Side-chain changes in a minibinder against a plant OTU ubiquitin thioesterase

The target, ubiquitin thioesterase OTU from a flowering plant (Mesangiospermae): MPKSDLSLGIPGDGRCLFRSVAQGAYMRAGRPSPSESLQKELADELRAKVADEFIKRRTETEWFVEGDFDTYVMQMRQPHIWGGEPELLMSSHVLRVPITVYMWDKRCSCLKIIAEYGQEYDKENPIRVLYHGYGHYDALESPSVAPQSKWYKIR

The starting binder, 89 residues long: NRTEEIREILKDYRFGRINVSEAVDLLRERGVLIEEDEDGNYYFAARLDDPDYPYVATKAVLDDDGRIPFINLYSPEAARELYERLLRQ

Backbone model:
Amino acid sequence: MPKSDLSLGIPGDGRCLFRSVAQGAYMRAGRPSPSESLQKELADELRAKVADEFIKRRTETEWFVEGDFDTYVMQMRQPHIWGGEPELLMSSHVLRVPITVYMWDKRCSCLKIIAEYGQEYDKENPIRVLYHGYGHYDALESPSVAPQSKWYKIR
Amino acid sequence: NRTEEIREILKDYRFGRINVSEAVDLLRERGVLIEEDEDGNYYFAARLDDPDYPYVATKAVLDDDGRIPFINLYSPEAARELYERLLRQ
Repeated sequence: MPKSDLSLGIPGDGRCLFRSVAQGAYMRAGRPSPSESLQKELADELRAKVADEFIKRRTETEWFVEGDFDTYVMQMRQPHIWGGEPELLMSSHVLRVPITVYMWDKRCSCLKIIAEYGQEYDKENPIRVLYHGYGHYDALESPSVAPQSKWYKIR
Repeated sequence: NRTEEIREILKDYRFGRINVSEAVDLLRERGVLIEEDEDGNYYFAARLDDPDYPYVATKAVLDDDGRIPFINLYSPEAARELYERLLRQ
């Protein structure tokens, strides 16, 4: 049986969480959407830093991970291992930026916030990610970082 | 002990071994502060007997099918802030 249904039930390269967060951070700095190869590089770099952050903050998440903590961190360093909630929290610490997770809510036909990480950091322009269910994530573009018309001016 | 029991209940919920209703009942029995928001999400916050991690806070969200899609892990400072906020309610 799978260790996590989310990891085994959804096809992907295992980088979707880290790609989404890293892409959000990159574009938050005022840059255009990164190329596919840059997305992968940024995701792998973030993953490595997140694994290091787990070690620094062991007491925050050790109780929550299933199984042996050191084994969990070692596995998380591998590029195809799917991330989840602990990795989002650690990403917020690595980047020192809030991360807000949205999910589509059929009841309102709108996106709803389902999680917020890094709430102690500056709340302006959080990294926004979309959770599709079953462990899959996408980046959400912030309207405030994509000016197109005379309506959005930075003063 | 209470701290270990709270942590195990939260893990059981996160990994799908219990549903949110069961988690709420078990956590309430252990004095965990609980708030339900207008969207049906639950916020849990507790003070723990662990000097290295003295507060825990989580958020539980259900999708339309009742599956447990997500649980939020709060940092220690954010957990303390949520705990204090819920204590006033």

Every structure and binding effect described here was computed, and none was measured.

The site had a helical part, including target W63, F64 and E85, and a sheet part, including target I114, A115 and Y117. The binder's first helix lay against target W63, F64 and E66, and its third strand reached target W63 and I114. Its fourth strand, around positions 69 to 73, spanned both parts of the site. Each mutant was made from and compared with the template, meaning the best design up to that point. All changes were in the binder.

1. The substitution of S to F at position 75 greatly reduced predicted affinity for the target. Binder S75, in a loop, had formed a hydrogen bond with target E120. Phenylalanine has no hydroxyl to offer and instead lay against target Y117 and Q119. The binder also shifted, and its V56, F70 and I71 lost contact with target W63, A115 and F64, respectively. Both the missing bond and the added bulk probably mattered.

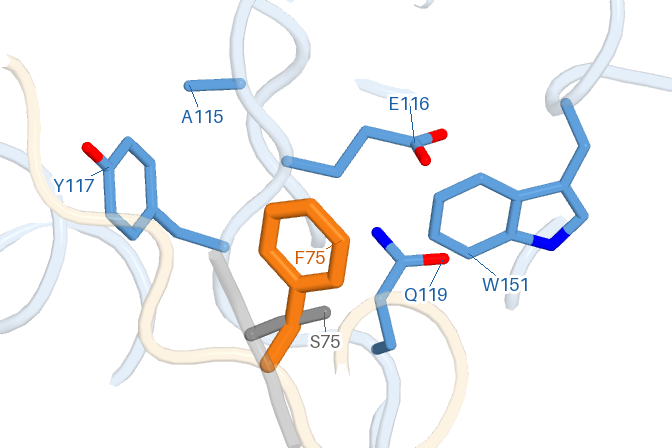
S to F at position 75, with the old binder laid onto the new pose, the old side chain gray, the new one orange, and target A115, E116, Y117, Q119 and W151 blue. Each close-up shows one of several predicted models, with close polar atoms joined by dashes; some don't hold up in repeat predictions, and the text doesn't count them.

2. Upon the change of L to Q at position 73, the complex was predicted to form far less readily. Binder L73, on the fourth strand, had nestled against target W63, F64 and P86. Glutamine still met the aromatic rings but missed P86, and binder R14 and I71 lost their packing with target F64. A polar amide was probably a poor match for this oily patch.

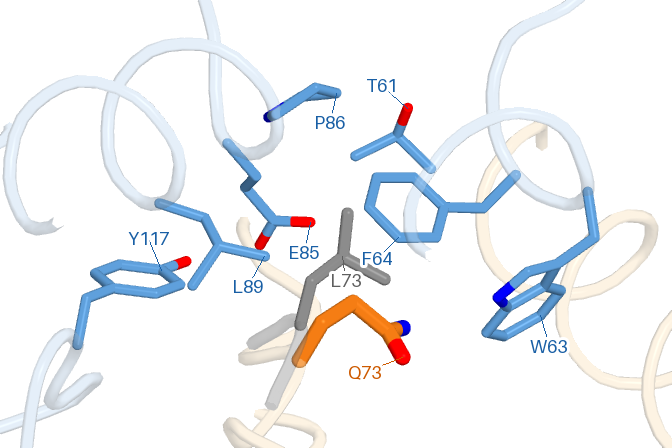
L to Q at position 73, among target W63, F64, P86 and L89.

3. Computed affinity following R to A at position 7 turned out lower. Binder R7, on the first helix, had rested on target W63, and alanine still touched that ring. However, binder R14 lost its packing with target F64, as did binder L73 with target W63. A longer side chain may have helped to seat these other residues.

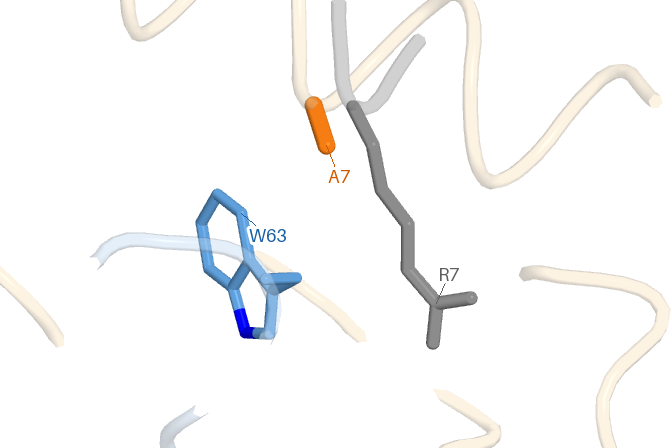
R to A at position 7, beside target W63.

4. In the mutant with K to I at position 11 and L to Y at position 73, modelled recognition of the target was poorer than in the template. Binder K11, on the first helix, had leaned on target F64, whereas isoleucine only grazed W63. Tyrosine kept target F64 but gave up W63 and P86. New contacts with target W63 from binder T3, R7 and L48 apparently did not compensate, and the loss could not be assigned to either change alone.

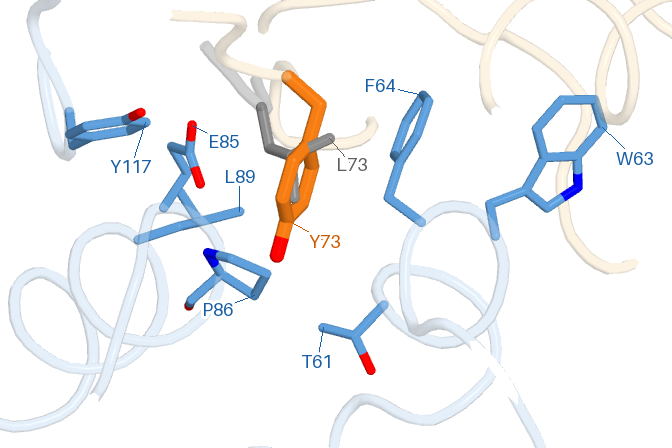
L to Y at position 73, among target W63, F64, P86 and L89.

5. The paired substitutions of R to Q at position 14 and P to H at position 76 reduced predicted affinity. Binder R14, on the first helix, had lain along target F64 and formed a salt bridge with E85. Glutamine made only a hydrogen bond to the F64 backbone. On the third helix, histidine lost the proline's contact with target E60. The missing charge pair was a plausible cause, although this mutant did not isolate it.

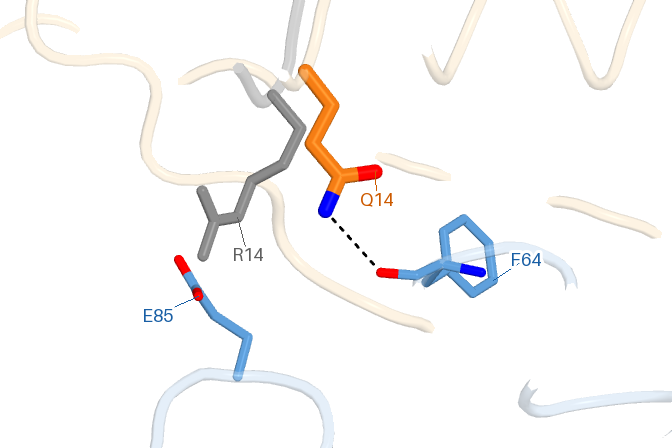
R to Q at position 14, near target F64 and E85.

6. Upon the change of R to Y at position 14, the complex was expected to form less readily. Tyrosine merely brushed target F64, E85 and P86, and its neutral ring could not replace the salt bridge. Elsewhere, binder D39 lost its backbone hydrogen bond to target R107. The result suggested that a flexible, positive side chain suited the acidic target E85.

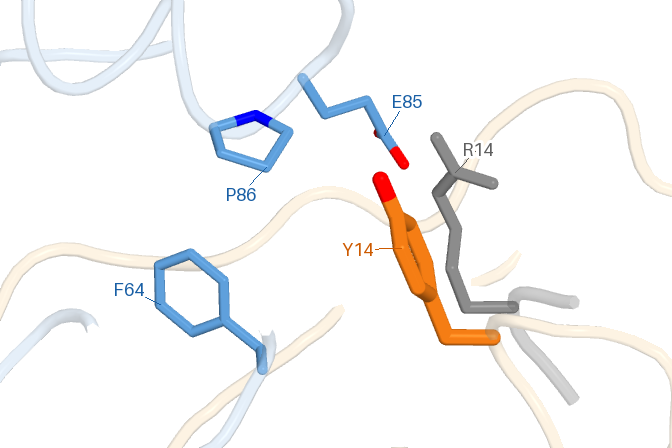
R to Y at position 14, near target F64, E85 and P86.

7. Predicted affinity following L to H at position 73 turned out much lower. Of leucine's target partners, W63, F64 and P86, histidine retained only F64. Binder I71 also came away from target F64, and binder P76 from target E60. As with glutamine, the likely problem was a polar group placed against a hydrophobic surface.

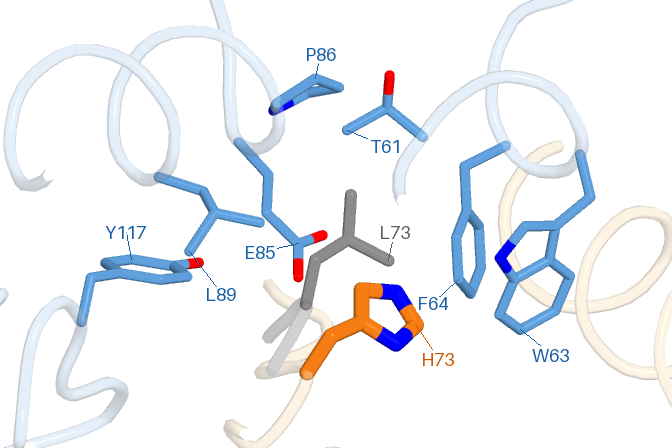
L to H at position 73, among target W63, F64, P86 and L89.

8. With R to Q at position 7 and F to N at position 70, computed recognition of the target was poorer than in the template. Glutamine preserved the contact with target W63. Binder F70, on the fourth strand, had filled a pocket lined by target E85, L88, V101, I114, A115, Y117, Y131 and Y137, but asparagine reached only E85 and I114. Underfilling this largely hydrophobic pocket offered an explanation, though neither change was tested alone.

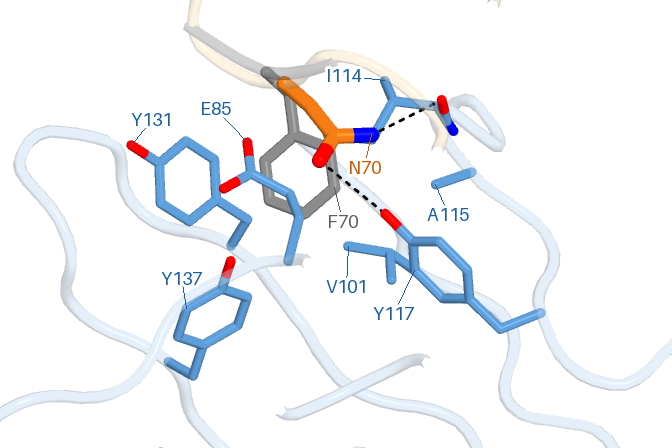
F to N at position 70, with target E85, V101, I114, A115, Y117, Y131 and Y137.

9. The substitution of P to R at position 76 was roughly neutral for predicted affinity, and the starting design remained the template. Proline had touched target E60, while arginine found no lasting partner despite its opposite charge. That contact therefore seemed to contribute little.

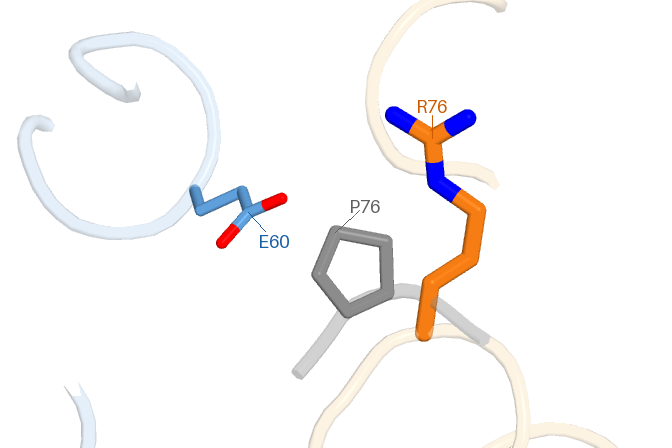
P to R at position 76, near target E60.

10. Upon the change of T to V at position 58, the complex was predicted to form far more readily, and this mutant became the template. Neither residue, on the third strand, held a steady contact with the target, so direct contacts did not explain the gain. Valine replaces threonine's hydroxyl with a methyl group, which may have improved the binder's own packing. Binder R14 gained a hydrogen bond to the target F64 backbone and a contact with P86, while binder L73 left P86.

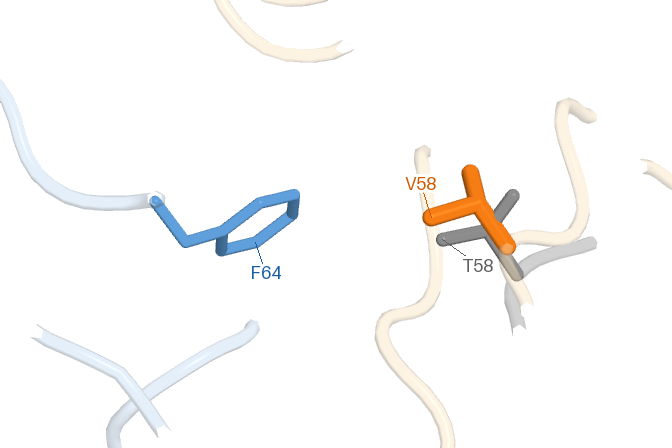
T to V at position 58, with target F64.

11. Modelled affinity following K to A at position 11 and L to F at position 73 turned out much lower. In the new template, binder K11 had bonded to the backbone of target V65, and binder L73 had fitted among target T61, W63, F64 and L89. Alanine only skimmed target W63, and phenylalanine kept just W63 and F64. The hydrogen bond from binder S75 to target E120 also disappeared. A rigid ring may have fitted poorly, but the lysine's removal could have contributed too.

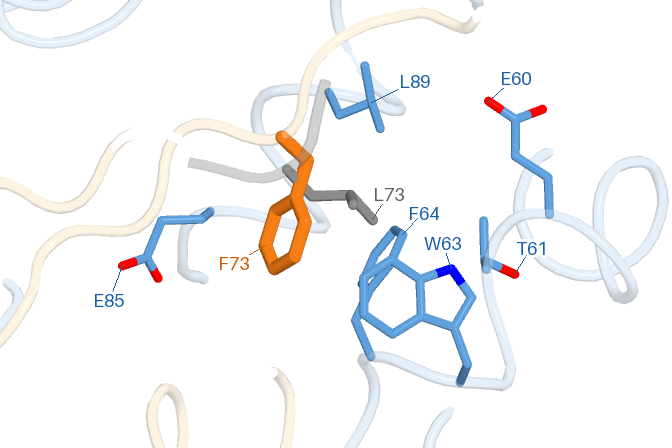
L to F at position 73, among target T61, W63, F64 and L89.

12. In the mutant with R to L at position 7 and L to I at position 73, predicted recognition about equalled that of the template, which was retained. Leucine at position 7 still lay on target W63. Isoleucine kept only target F64, but binder K11 and Y53 gained contacts with target W63, and binder F15 with target F64. Both aliphatic replacements seemed tolerable, unless a gain from one masked a loss from the other.

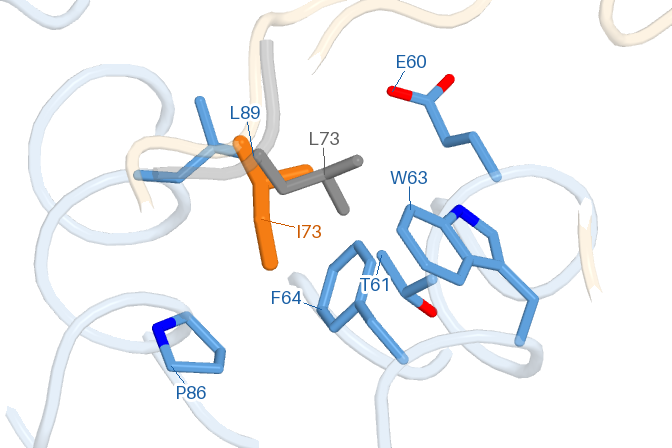
L to I at position 73, among target T61, W63, F64 and L89.

13. The substitution of V to L at position 61 sharply reduced computed affinity. Both residues, on the third strand, sat against target I114, and no other contact changed, so the contacts left the result unexplained. Valine is shorter than leucine and more inclined to form strands, and either property may have mattered.

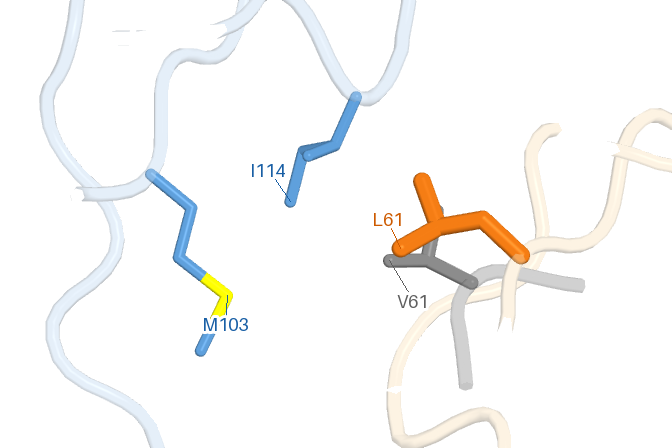
V to L at position 61, beside target M103 and I114.

14. Upon the change of I to M at position 71, the complex was expected to form more readily, and the change joined V58 in the template. Like isoleucine, methionine on the fourth strand pressed against target F64 and made a backbone hydrogen bond to target E85. With the partners unchanged, the reason was uncertain, but an unbranched, flexible chain may have followed the aromatic surface more closely.

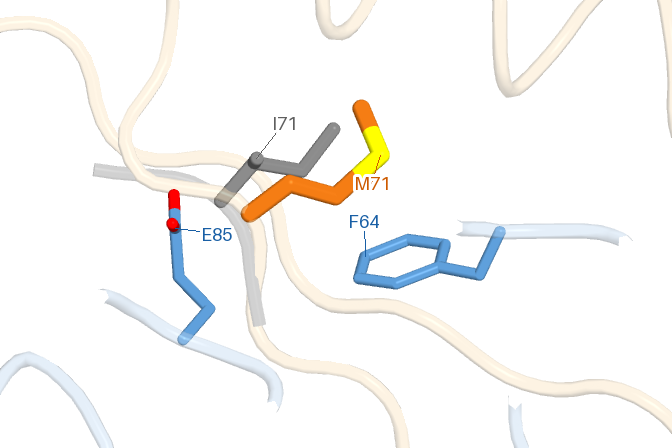
I to M at position 71, beside target F64 and E85.

15. Predicted affinity following R to Y at position 14, now on the template carrying V58 and M71, turned out much lower. This time tyrosine lay firmly against target F64 and E85 and formed a hydrogen bond with E85. It nevertheless lacked arginine's salt bridge, its bond to the target F64 backbone and its contact with P86. Arginine did more in this template than in the starting design, which may explain the larger penalty.

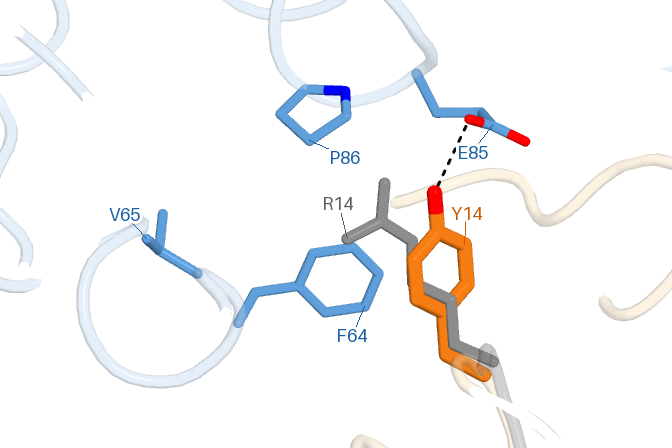
R to Y at position 14, near target F64, V65, E85 and P86.

16. In the mutant with F to H at position 15, modelled recognition was poorer than in the template. Both rings, on the first helix, rested on target E66. However, binder R14 lost its bond to the target F64 backbone and its contact with P86, and binder L73 parted from target L89. Although other contacts appeared, the smaller, more polar ring may have supported this part of the interface less well.

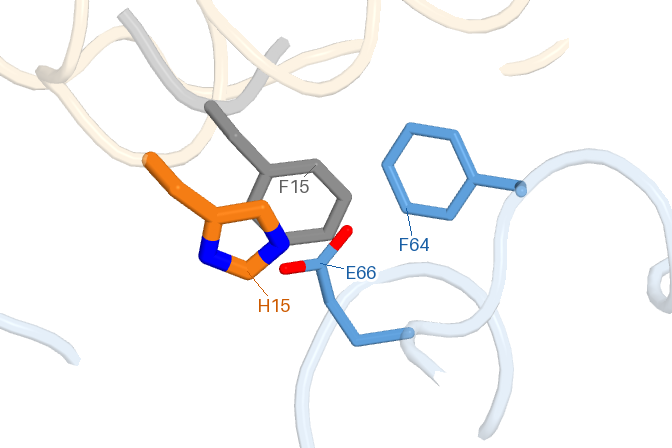
F to H at position 15, near target F64 and E66.

17. The paired substitutions of P to A at position 69 and N to Q at position 72 enhanced predicted affinity, and both were kept. On the fourth strand, proline had grazed target E85, and alanine lay just as lightly on target Y131. Glutamine preserved the packing with target A115 and Y117 but moved the hydrogen bond from the backbone of target I114 to that of E116. Binder K59 took up a bond to the I114 backbone, while binder R17 lost its salt bridge with target E66. The longer amide may have suited the sheet, but the gain belonged to the pair.

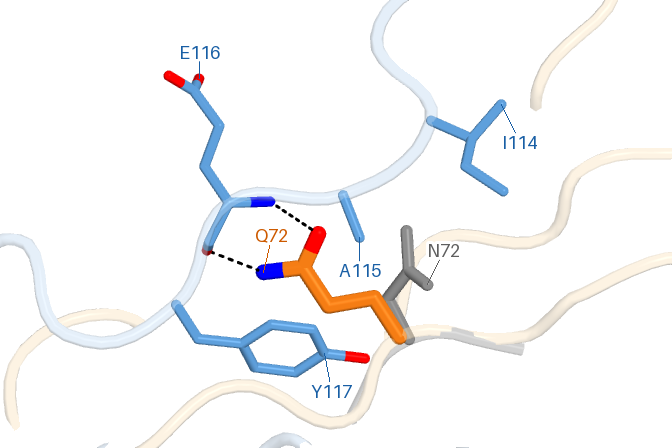
N to Q at position 72, alongside target I114, A115, E116 and Y117.

The best design overall combined T to V at position 58, P to A at position 69, I to M at position 71 and N to Q at position 72. It was predicted to bind far better than the starting design, and its interface was modelled with confidence.

Its sequence: NRTEEIREILKDYRFGRINVSEAVDLLRERGVLIEEDEDGNYYFAARLDDPDYPYVAVKAVLDDDGRIAFMQLYSPEAARELYERLLRQ

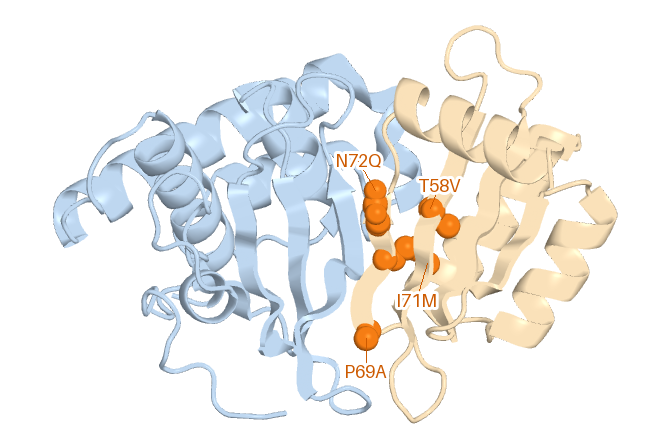
The final complex, with the target pale blue, the binder pale orange and the side chains that differ from the start shown as orange spheres.

The predictions favored a binder whose fourth strand carried a hydrophobic center. This meant a large aromatic residue at position 70 for the pocket around target V101, I114 and Y137, methionine at 71 against target F64, and a branched aliphatic residue at 73 beside target W63 and F64. On the third strand, they favored valine over threonine at 58 and over leucine at 61.

Around that center, they favored arginine at binder position 14 to pair with target E85, phenylalanine at 15 beside target E66, and serine at 75 to bond with target E120. Glutamine at 72, bonded to the target backbone, was favored in combination with alanine at 69. Position 76 tolerated arginine, and position 7 tolerated leucine alongside isoleucine at 73.

The binder residues to avoid, by these predictions, were polar ones at 73, alanine at 7, tyrosine at 14, histidine at 15, leucine at 61 and phenylalanine at 75. Paired changes also cast doubt on large rings at 73, asparagine at 70, glutamine at 14 and the removal of lysine at 11.